Student: This site on a flavin-containing monooxygenase mixes greasy and aromatic patches with acidic and basic side chains. How does a 65-residue minibinder cover the former while accommodating the latter?

The target is: MPQKKRVCIIGAGPSGMSTMYHFDKLKKQGTEIPDVVCYEKQSDCGGLWNYSWRTGTDEFGEVVHNSMYRNLWSNGPKEALEFPDYTFDEHFGKPIASFPPREVLFDYLKGRWAKADVRSWINLNHKVHDVQYNAASDNFTVQVKDLVNDRYLSAQTFDYVIVATGHFSMPHLPDFPGLNKFPGRVMHAHSFRDAREFKDKRLLLIGASYSAEDISLQLAKYGAGNIICTYRTRPMGFKWPDNISERPLLVKVDGNTVHFKDGSTAEVDAIISCTGYLYSYPFLKDASLQLKTGNVLFPDGLYKNTLWIKGGNKKLMYLAAQDQCYTYTLFDIQAKWCVKYIMGEITLPSQAAMEEDVKKWVCSGSLMSLTVELFCSSF

The starting binder, our first template, is: PIMVLKYEDRLILIAMVDGKVHTLFVKKDKDGNIKVVAPYIDGKLVTEEELGETFKEFIEAAKKV

Predicted structure:
């Protein structure tokens, strides 16, 4: 008998859960599905939405990946965030506020997840260590570390690998002259938890990102002193509260004195780097499998923003690799496309046609084209 | 180009305009009526006016899907 196909899902955040949800839906409709195995390094599902007060490394010595998505749950109204087939109001049995807090988002996510019988597919406290593509057998060898027992498991093979880890997990820490000798507190936005810790402190925020805007406004609300945001190319340009200002590029730190490109200086007590994240897929050591494009809407090499076409014979997928539109709706669309593809419901065009399509989206910068295109939908 | 992602009654419309990502979330009922949910520029919630001509183009694209 032909062997049943096997699918490895790396990560049990919203994208991983949506993928398993859609496989389970097919199973419940009587469709034969692959063997689905999910590995999640944390002790609970939810991925980056599972807020943790821990920073740095966890109790197993692993880097904490889940601290930056606090801002995402506040970025838009509930109707832009929710699953169309399981609304917030449906979950709570009543209308809720348009901008739900993190606890509400996590409870809601767990409610949608509970509709699927997928818990037995998920191996919590298991870290994917290594993924290798085997061209001769056209499959992947996956090595996993059991974090509870501190041991590597025997390698297993899978026909498909779905990377559902997200890409906001590895802080990008800049290196400015003298920063390592700064006597005050220095942190990345990844470690920021509570603005009240900085009451009466003078802050430098490095960056002009959404994190810099959100953190500076929280700092001002909770009684920080003067707050300076240093920008690389141009200021954010908002109408700030009186105690928030913007300065050009930071050039050096000399004790408590920060120096800017325009020759101005300021005295600060703490520094928060709002400088983004590096894409981190340490389990993909083969360069032909590695997503190299970061902080873009259309990462190079991803057909339909999900299917890796530069290696792995179209059997490696990345979910939520884009740098924007972090909503449950988008994650679910991407997951559904991957499930349909694995189930043989999607016919791929030629490799050349996929490369041209990827190039089109990668190159779509400032040009306004009014052509309607369906992405990750059935049409 | 405008990217349109459709999931049941929800549409996400995305375009690059002058190096910035413009996004519009809408709901479309069975009769084709469009309700604006949220407009964005580079991940920041904005107004329909701030999207400018892109808003009109997004609405026209949404009507065709």

Tutor: We can judge each variant against the template, the best design so far. All structures and effects on binding here are computed, and none has been tested experimentally.

Student: Gain or loss from tyrosine in place of Met3 and aspartate in place of Tyr7, on the binder's first strand?

Tutor: A predicted gain, so this becomes the template. Tyr3 keeps methionine's contacts with the target's Phe298 and Trp361. Asp7 gives up contact with target Pro84 and a hydrogen bond to Asp332, but forms a salt bridge with Lys336. That pairing may outweigh repulsion from Asp332, though neither swap can be credited alone.

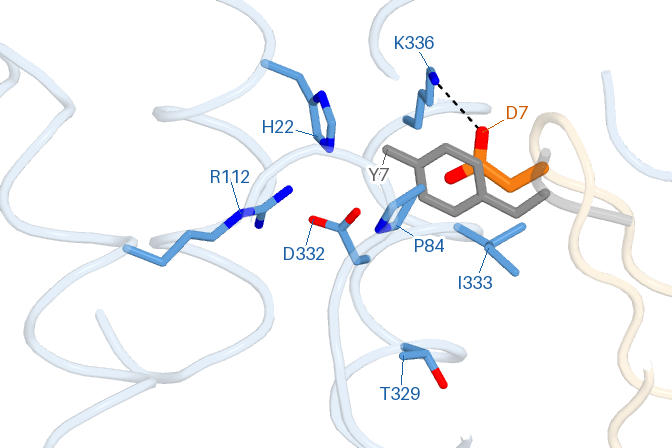
Aspartate (orange) in place of Tyr7 (gray), with target residues including Asp332, Ile333 and Lys336 in blue. The close-ups each come from a single predicted structure, whose polar contacts are dashed; the text goes by what most predictions agree on, which may be fewer bonds.

Student: Is the binder better or worse with leucine in place of Ile2, tryptophan in place of Thr23, and tyrosine in place of both Val4 and Val65?

Tutor: Far worse, by prediction. On the third strand, Trp23 trades the target's Trp73 for a broader patch including Pro77, Ala80 and Thr327. However, the binder shifts, position 4 loses its backbone hydrogen bond to target Cys376, and binder Arg10 loses its salt bridge to Glu82. Leu2 and Tyr65 find no lasting partner.

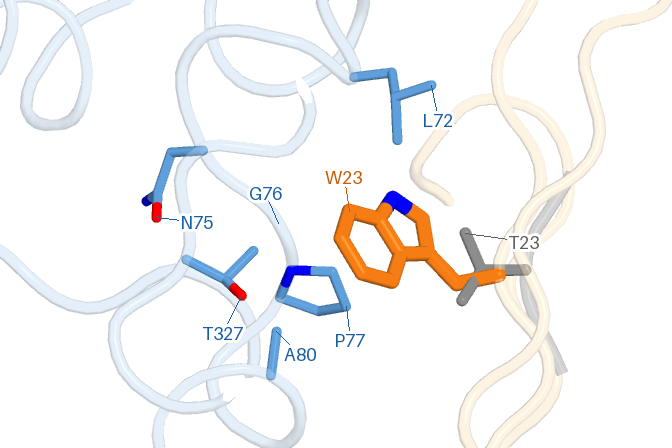
Tryptophan in place of Thr23 near target Pro77, Ala80 and Thr327, with the old binder overlaid on the new pose.

Student: Would you keep a variant with glutamine in place of Lys6, tyrosine in place of Gly19, and leucine in place of both Ala38 and Tyr40?

Tutor: Drop it; predicted binding suffers. On the fourth strand, Leu40 still meets the target's Trp73 but lacks tyrosine's hydrogen bond to the Asn75 backbone. Leu38 reaches more surface, while its neighbour Val37 loses target Glu79 and Ala80, possibly through crowding. Positions 6 and 19 hardly engage either way.

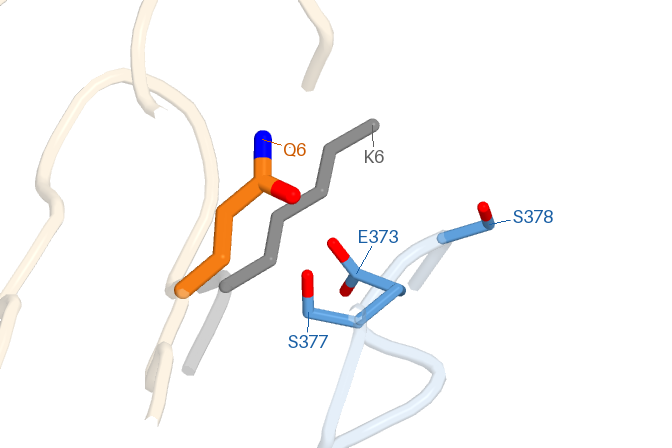
Glutamine in place of Lys6, near target Glu373, Ser377 and Ser378.

Student: Is it favourable to put threonine in place of Ile2, isoleucine in place of Tyr3, lysine in place of Asp7 and asparagine in place of Lys27?

Tutor: No, strongly unfavourable in the model, which cannot place the binder reliably. There are no new contacts to interpret. In the template, Tyr3 lies against two target aromatics, Lys27 touches target Glu79, and Asp7 pairs with target Lys336. Lys7 might repel that former partner.

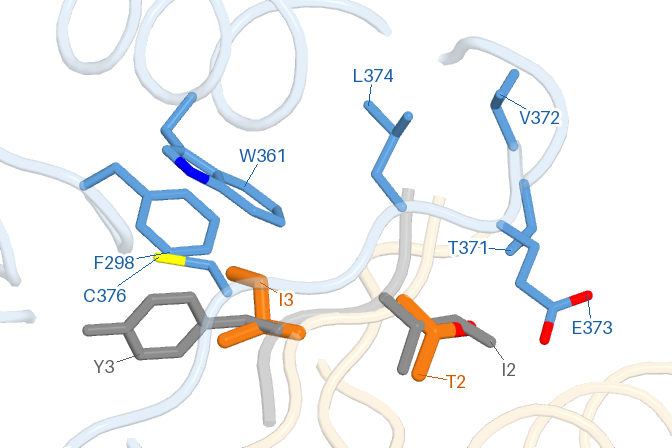
Isoleucine in place of Tyr3 and threonine in place of Ile2, overlaid on the template's pose near target Phe298 and Trp361.

Student: Does predicted affinity go up or down with valine in place of Gly43 and asparagine in place of Glu57?

Tutor: Down, as modelled. The binder's loop residue Gly43 only grazes the target's Trp73 and Gln324, whereas Val43 meets Glu79 in a shifted pose that breaks the salt bridge from binder Arg10 to Glu82. Perhaps the loop needs glycine's flexibility. Position 57, in the helix, has no stable contact before or after.

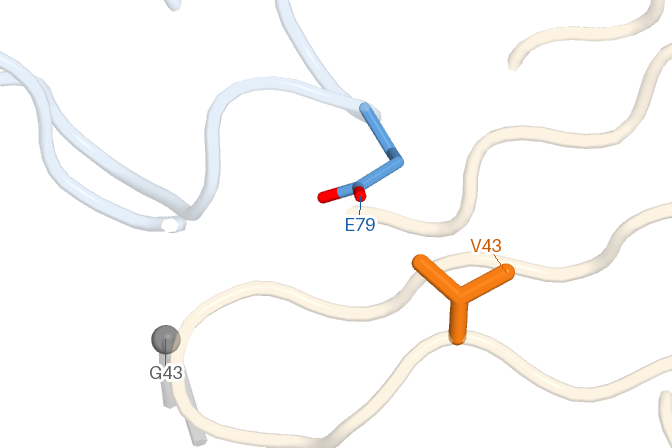
Valine in place of Gly43 near target Glu79, with the old binder overlaid on the new pose.

Student: Going by predicted binding, is it worth synthesizing a variant with tyrosine in place of Leu5, alanine in place of Met16, arginine in place of Lys20 and leucine in place of Val37?

Tutor: Likely yes; predicted binding improves, and all four swaps enter the template. Tyr5 preserves the first strand's contact with the target's Leu330 and Ile333 and adds hydrogen bonds to Asn305 and Gln334. A ring tipped with a hydroxyl plausibly suits this greasy patch with a polar rim, though the other swaps may contribute. Ala16 touches target Gly365 where methionine meets Leu297, Leu37 retains valine's partners, and Arg20 has no consistent contact.

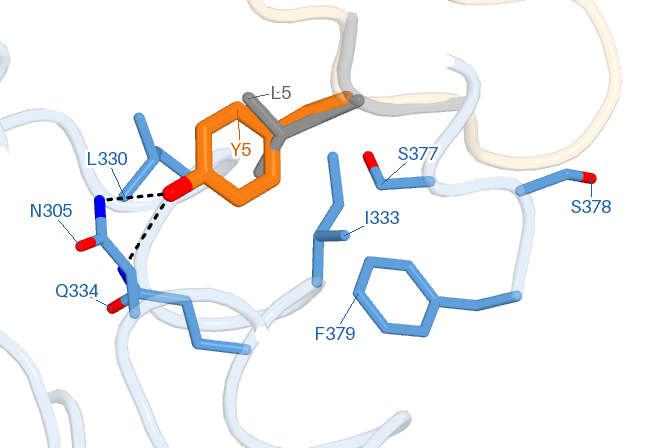
Tyrosine in place of Leu5, near target Asn305, Leu330, Ile333 and Gln334.

Student: Gain or loss from tryptophan in place of both Tyr3 and Phe25?

Tutor: A predicted loss. Trp3 keeps both aromatic partners and adds target Lys304. On the third strand, Trp25 holds the target's Ala80 and Thr327 but loses Trp73. The larger ring may fit poorly at either position.

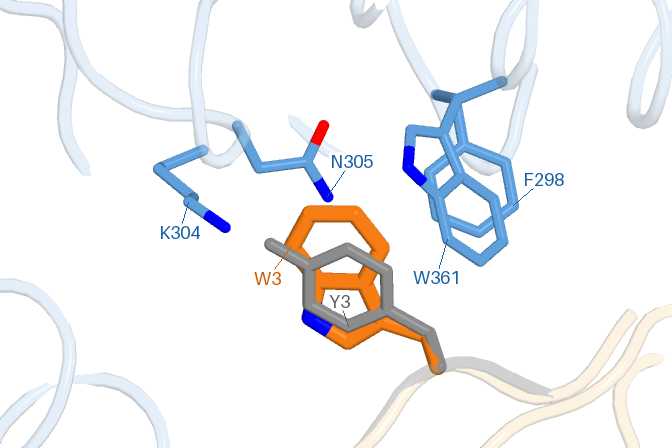
Tryptophan in place of Tyr3 near target Phe298, Lys304 and Trp361, with the old binder overlaid on the new pose.

Student: Better or worse with glutamate in place of Ala38 and asparagine in place of Lys64?

Tutor: Far worse in the prediction, with no dependable bound arrangement. In the template, Ala38 rests on target Pro77, and the helix's Lys64 on target Leu374. Forcing a longer, charged side chain against proline could be costly, but that is inference.

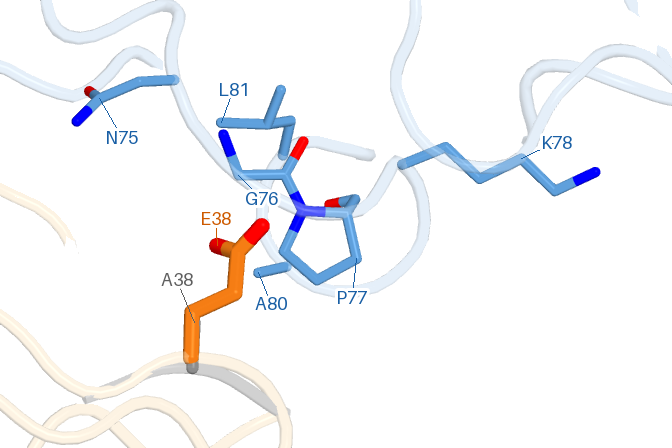
Glutamate in place of Ala38, overlaid on the template's pose near target Pro77 and Ala80.

Student: Keep or drop methionine in place of both Ile2 and Thr23, glutamate in place of Asp7 and valine in place of Tyr40?

Tutor: Drop them; expected binding falls sharply. Glu7 still pairs with target Lys336, but Val40 loses the hydrogen bond to target Asn75, Met23 moves from target Trp73 to Cys325, and Met2 stays peripheral. The whole binder shifts, with Tyr3 leaving target Phe298 and Tyr5 losing both hydrogen bonds.

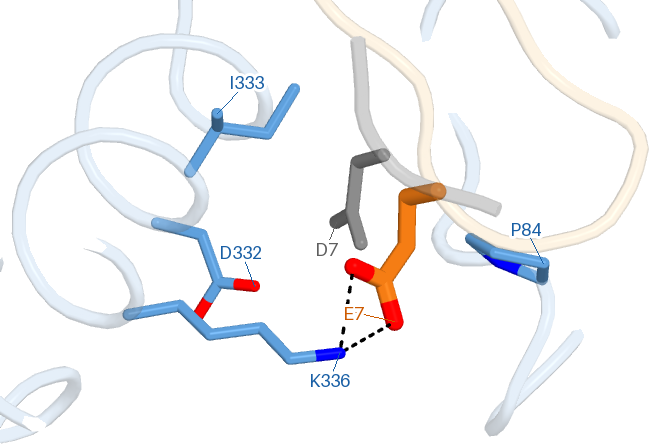
Glutamate in place of Asp7, near target Pro84, Asp332 and Lys336.

Student: Is asparagine in place of Asp7, with lysine in place of Ala16, favourable?

Tutor: About neutral, as computed, so the template stands. Asn7 exchanges the salt bridge for hydrogen bonds to the target's Thr329, Asp332 and Lys336. Losing an attraction and a repulsion together may roughly balance. Lys16 only brushes target Gly365.

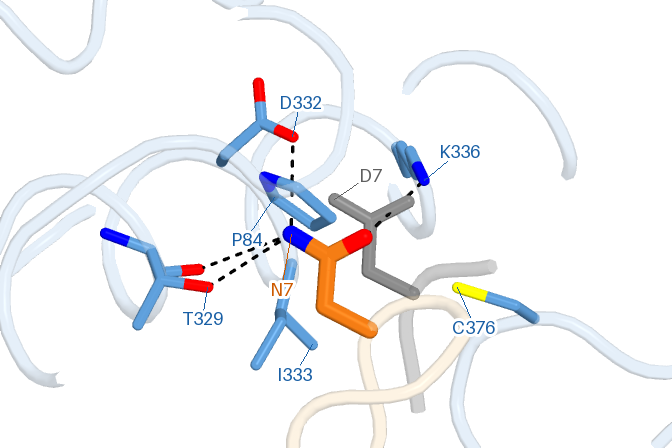
Asparagine in place of Asp7, near target Thr329, Asp332 and Lys336.

Student: Up or down with serine in place of Ala38 and phenylalanine in place of Val65?

Tutor: Neither, it seems; predicted affinity is comparable, and the template stays. Serine, nearly as small as alanine, still sits against target Pro77. At the binder's tail, Phe65 loses valine's contact with target Cys376 without evident cost.

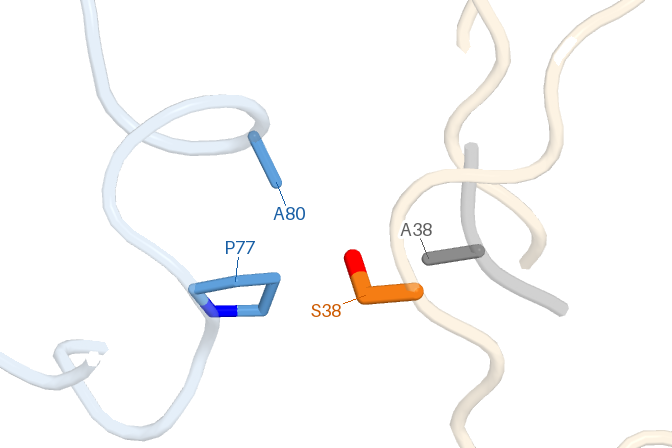
Serine in place of Ala38, near target Pro77 and Ala80.

Student: Is a variant with leucine in place of Val17 and tyrosine in place of Val21 worth making?

Tutor: No, it is expected to bind worse. On the second strand, Leu17 loosens contact with target Met368. On the third, Tyr21 keeps the target's Leu297 and Gln324 and adds Phe298, while binder Pro1 loses target Ser364. The added bulk may disturb the fit.

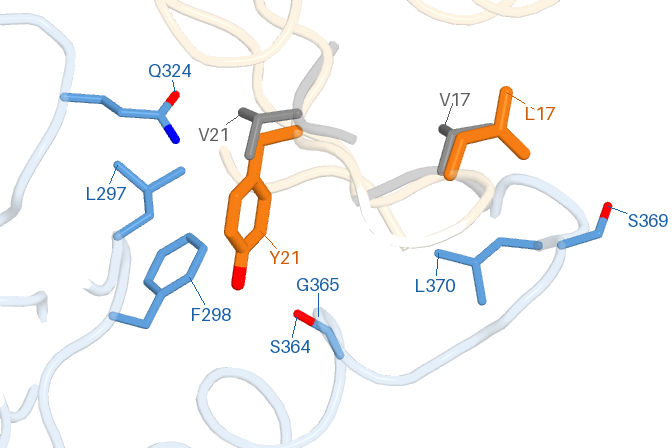
Tyrosine in place of Val21 and leucine in place of Val17, near target Leu297, Phe298 and Gln324.

Student: Gain or loss from alanine in place of Val21?

Tutor: A predicted gain, making this the template. Ala21 touches the target's Leu297 and Gln324, just as valine does. Binder Tyr5 and Arg10 even lose hydrogen bonds to target Gln334 and Glu79, respectively, so the contacts don't explain the gain. A smaller side chain may simply sit more comfortably.

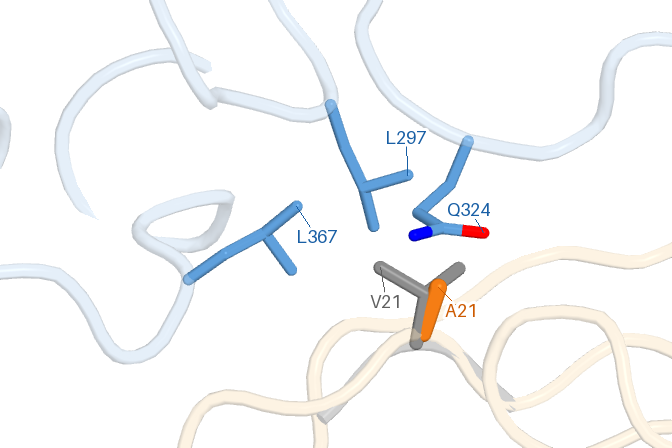
Alanine in place of Val21 near target Leu297, Gln324 and Leu367, with the old binder overlaid on the new pose.

Student: Which design is best overall?

Tutor: That Ala21 variant, predicted to bind far better than the start: PIYVYKDEDRLILIAAVDGRAHTLFVKKDKDGNIKVLAPYIDGKLVTEEELGETFKEFIEAAKKV

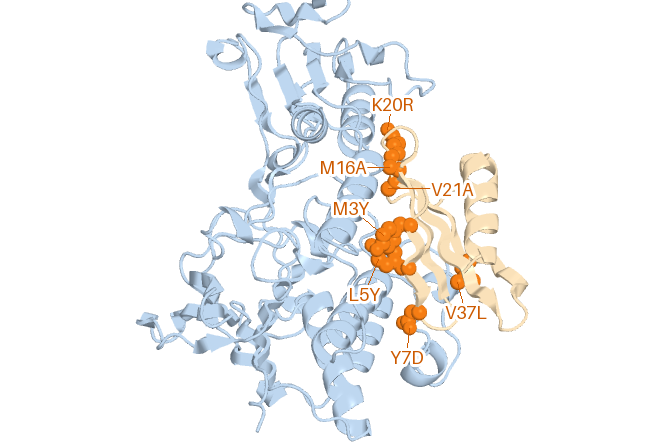
The final complex, with the target pale blue, the binder pale orange and side chains that differ from the start as orange spheres.

Student: What does this target want from a binder?

Tutor: The predictions favour a first strand with Tyr3 against the target's Phe298 and Trp361, Tyr5 spanning nonpolar contacts and a hydrogen bond to target Asn305, and a short aspartate or asparagine at 7 beside target Lys336. They also favour Arg10 paired with target Glu82, Phe25 against target Ala80 and Thr327, and Tyr40 bonded to target Asn75. Small residues suit other binder positions: alanine at 21, alanine or serine at 38, and glycine at 43.

They discourage lysine at 7, extra bulk at 21, 23 or 38, tryptophans at 3 and 25, and aliphatic replacements for Tyr40. Only the Ala21 swap is assessed alone, so the other preferences remain inferences.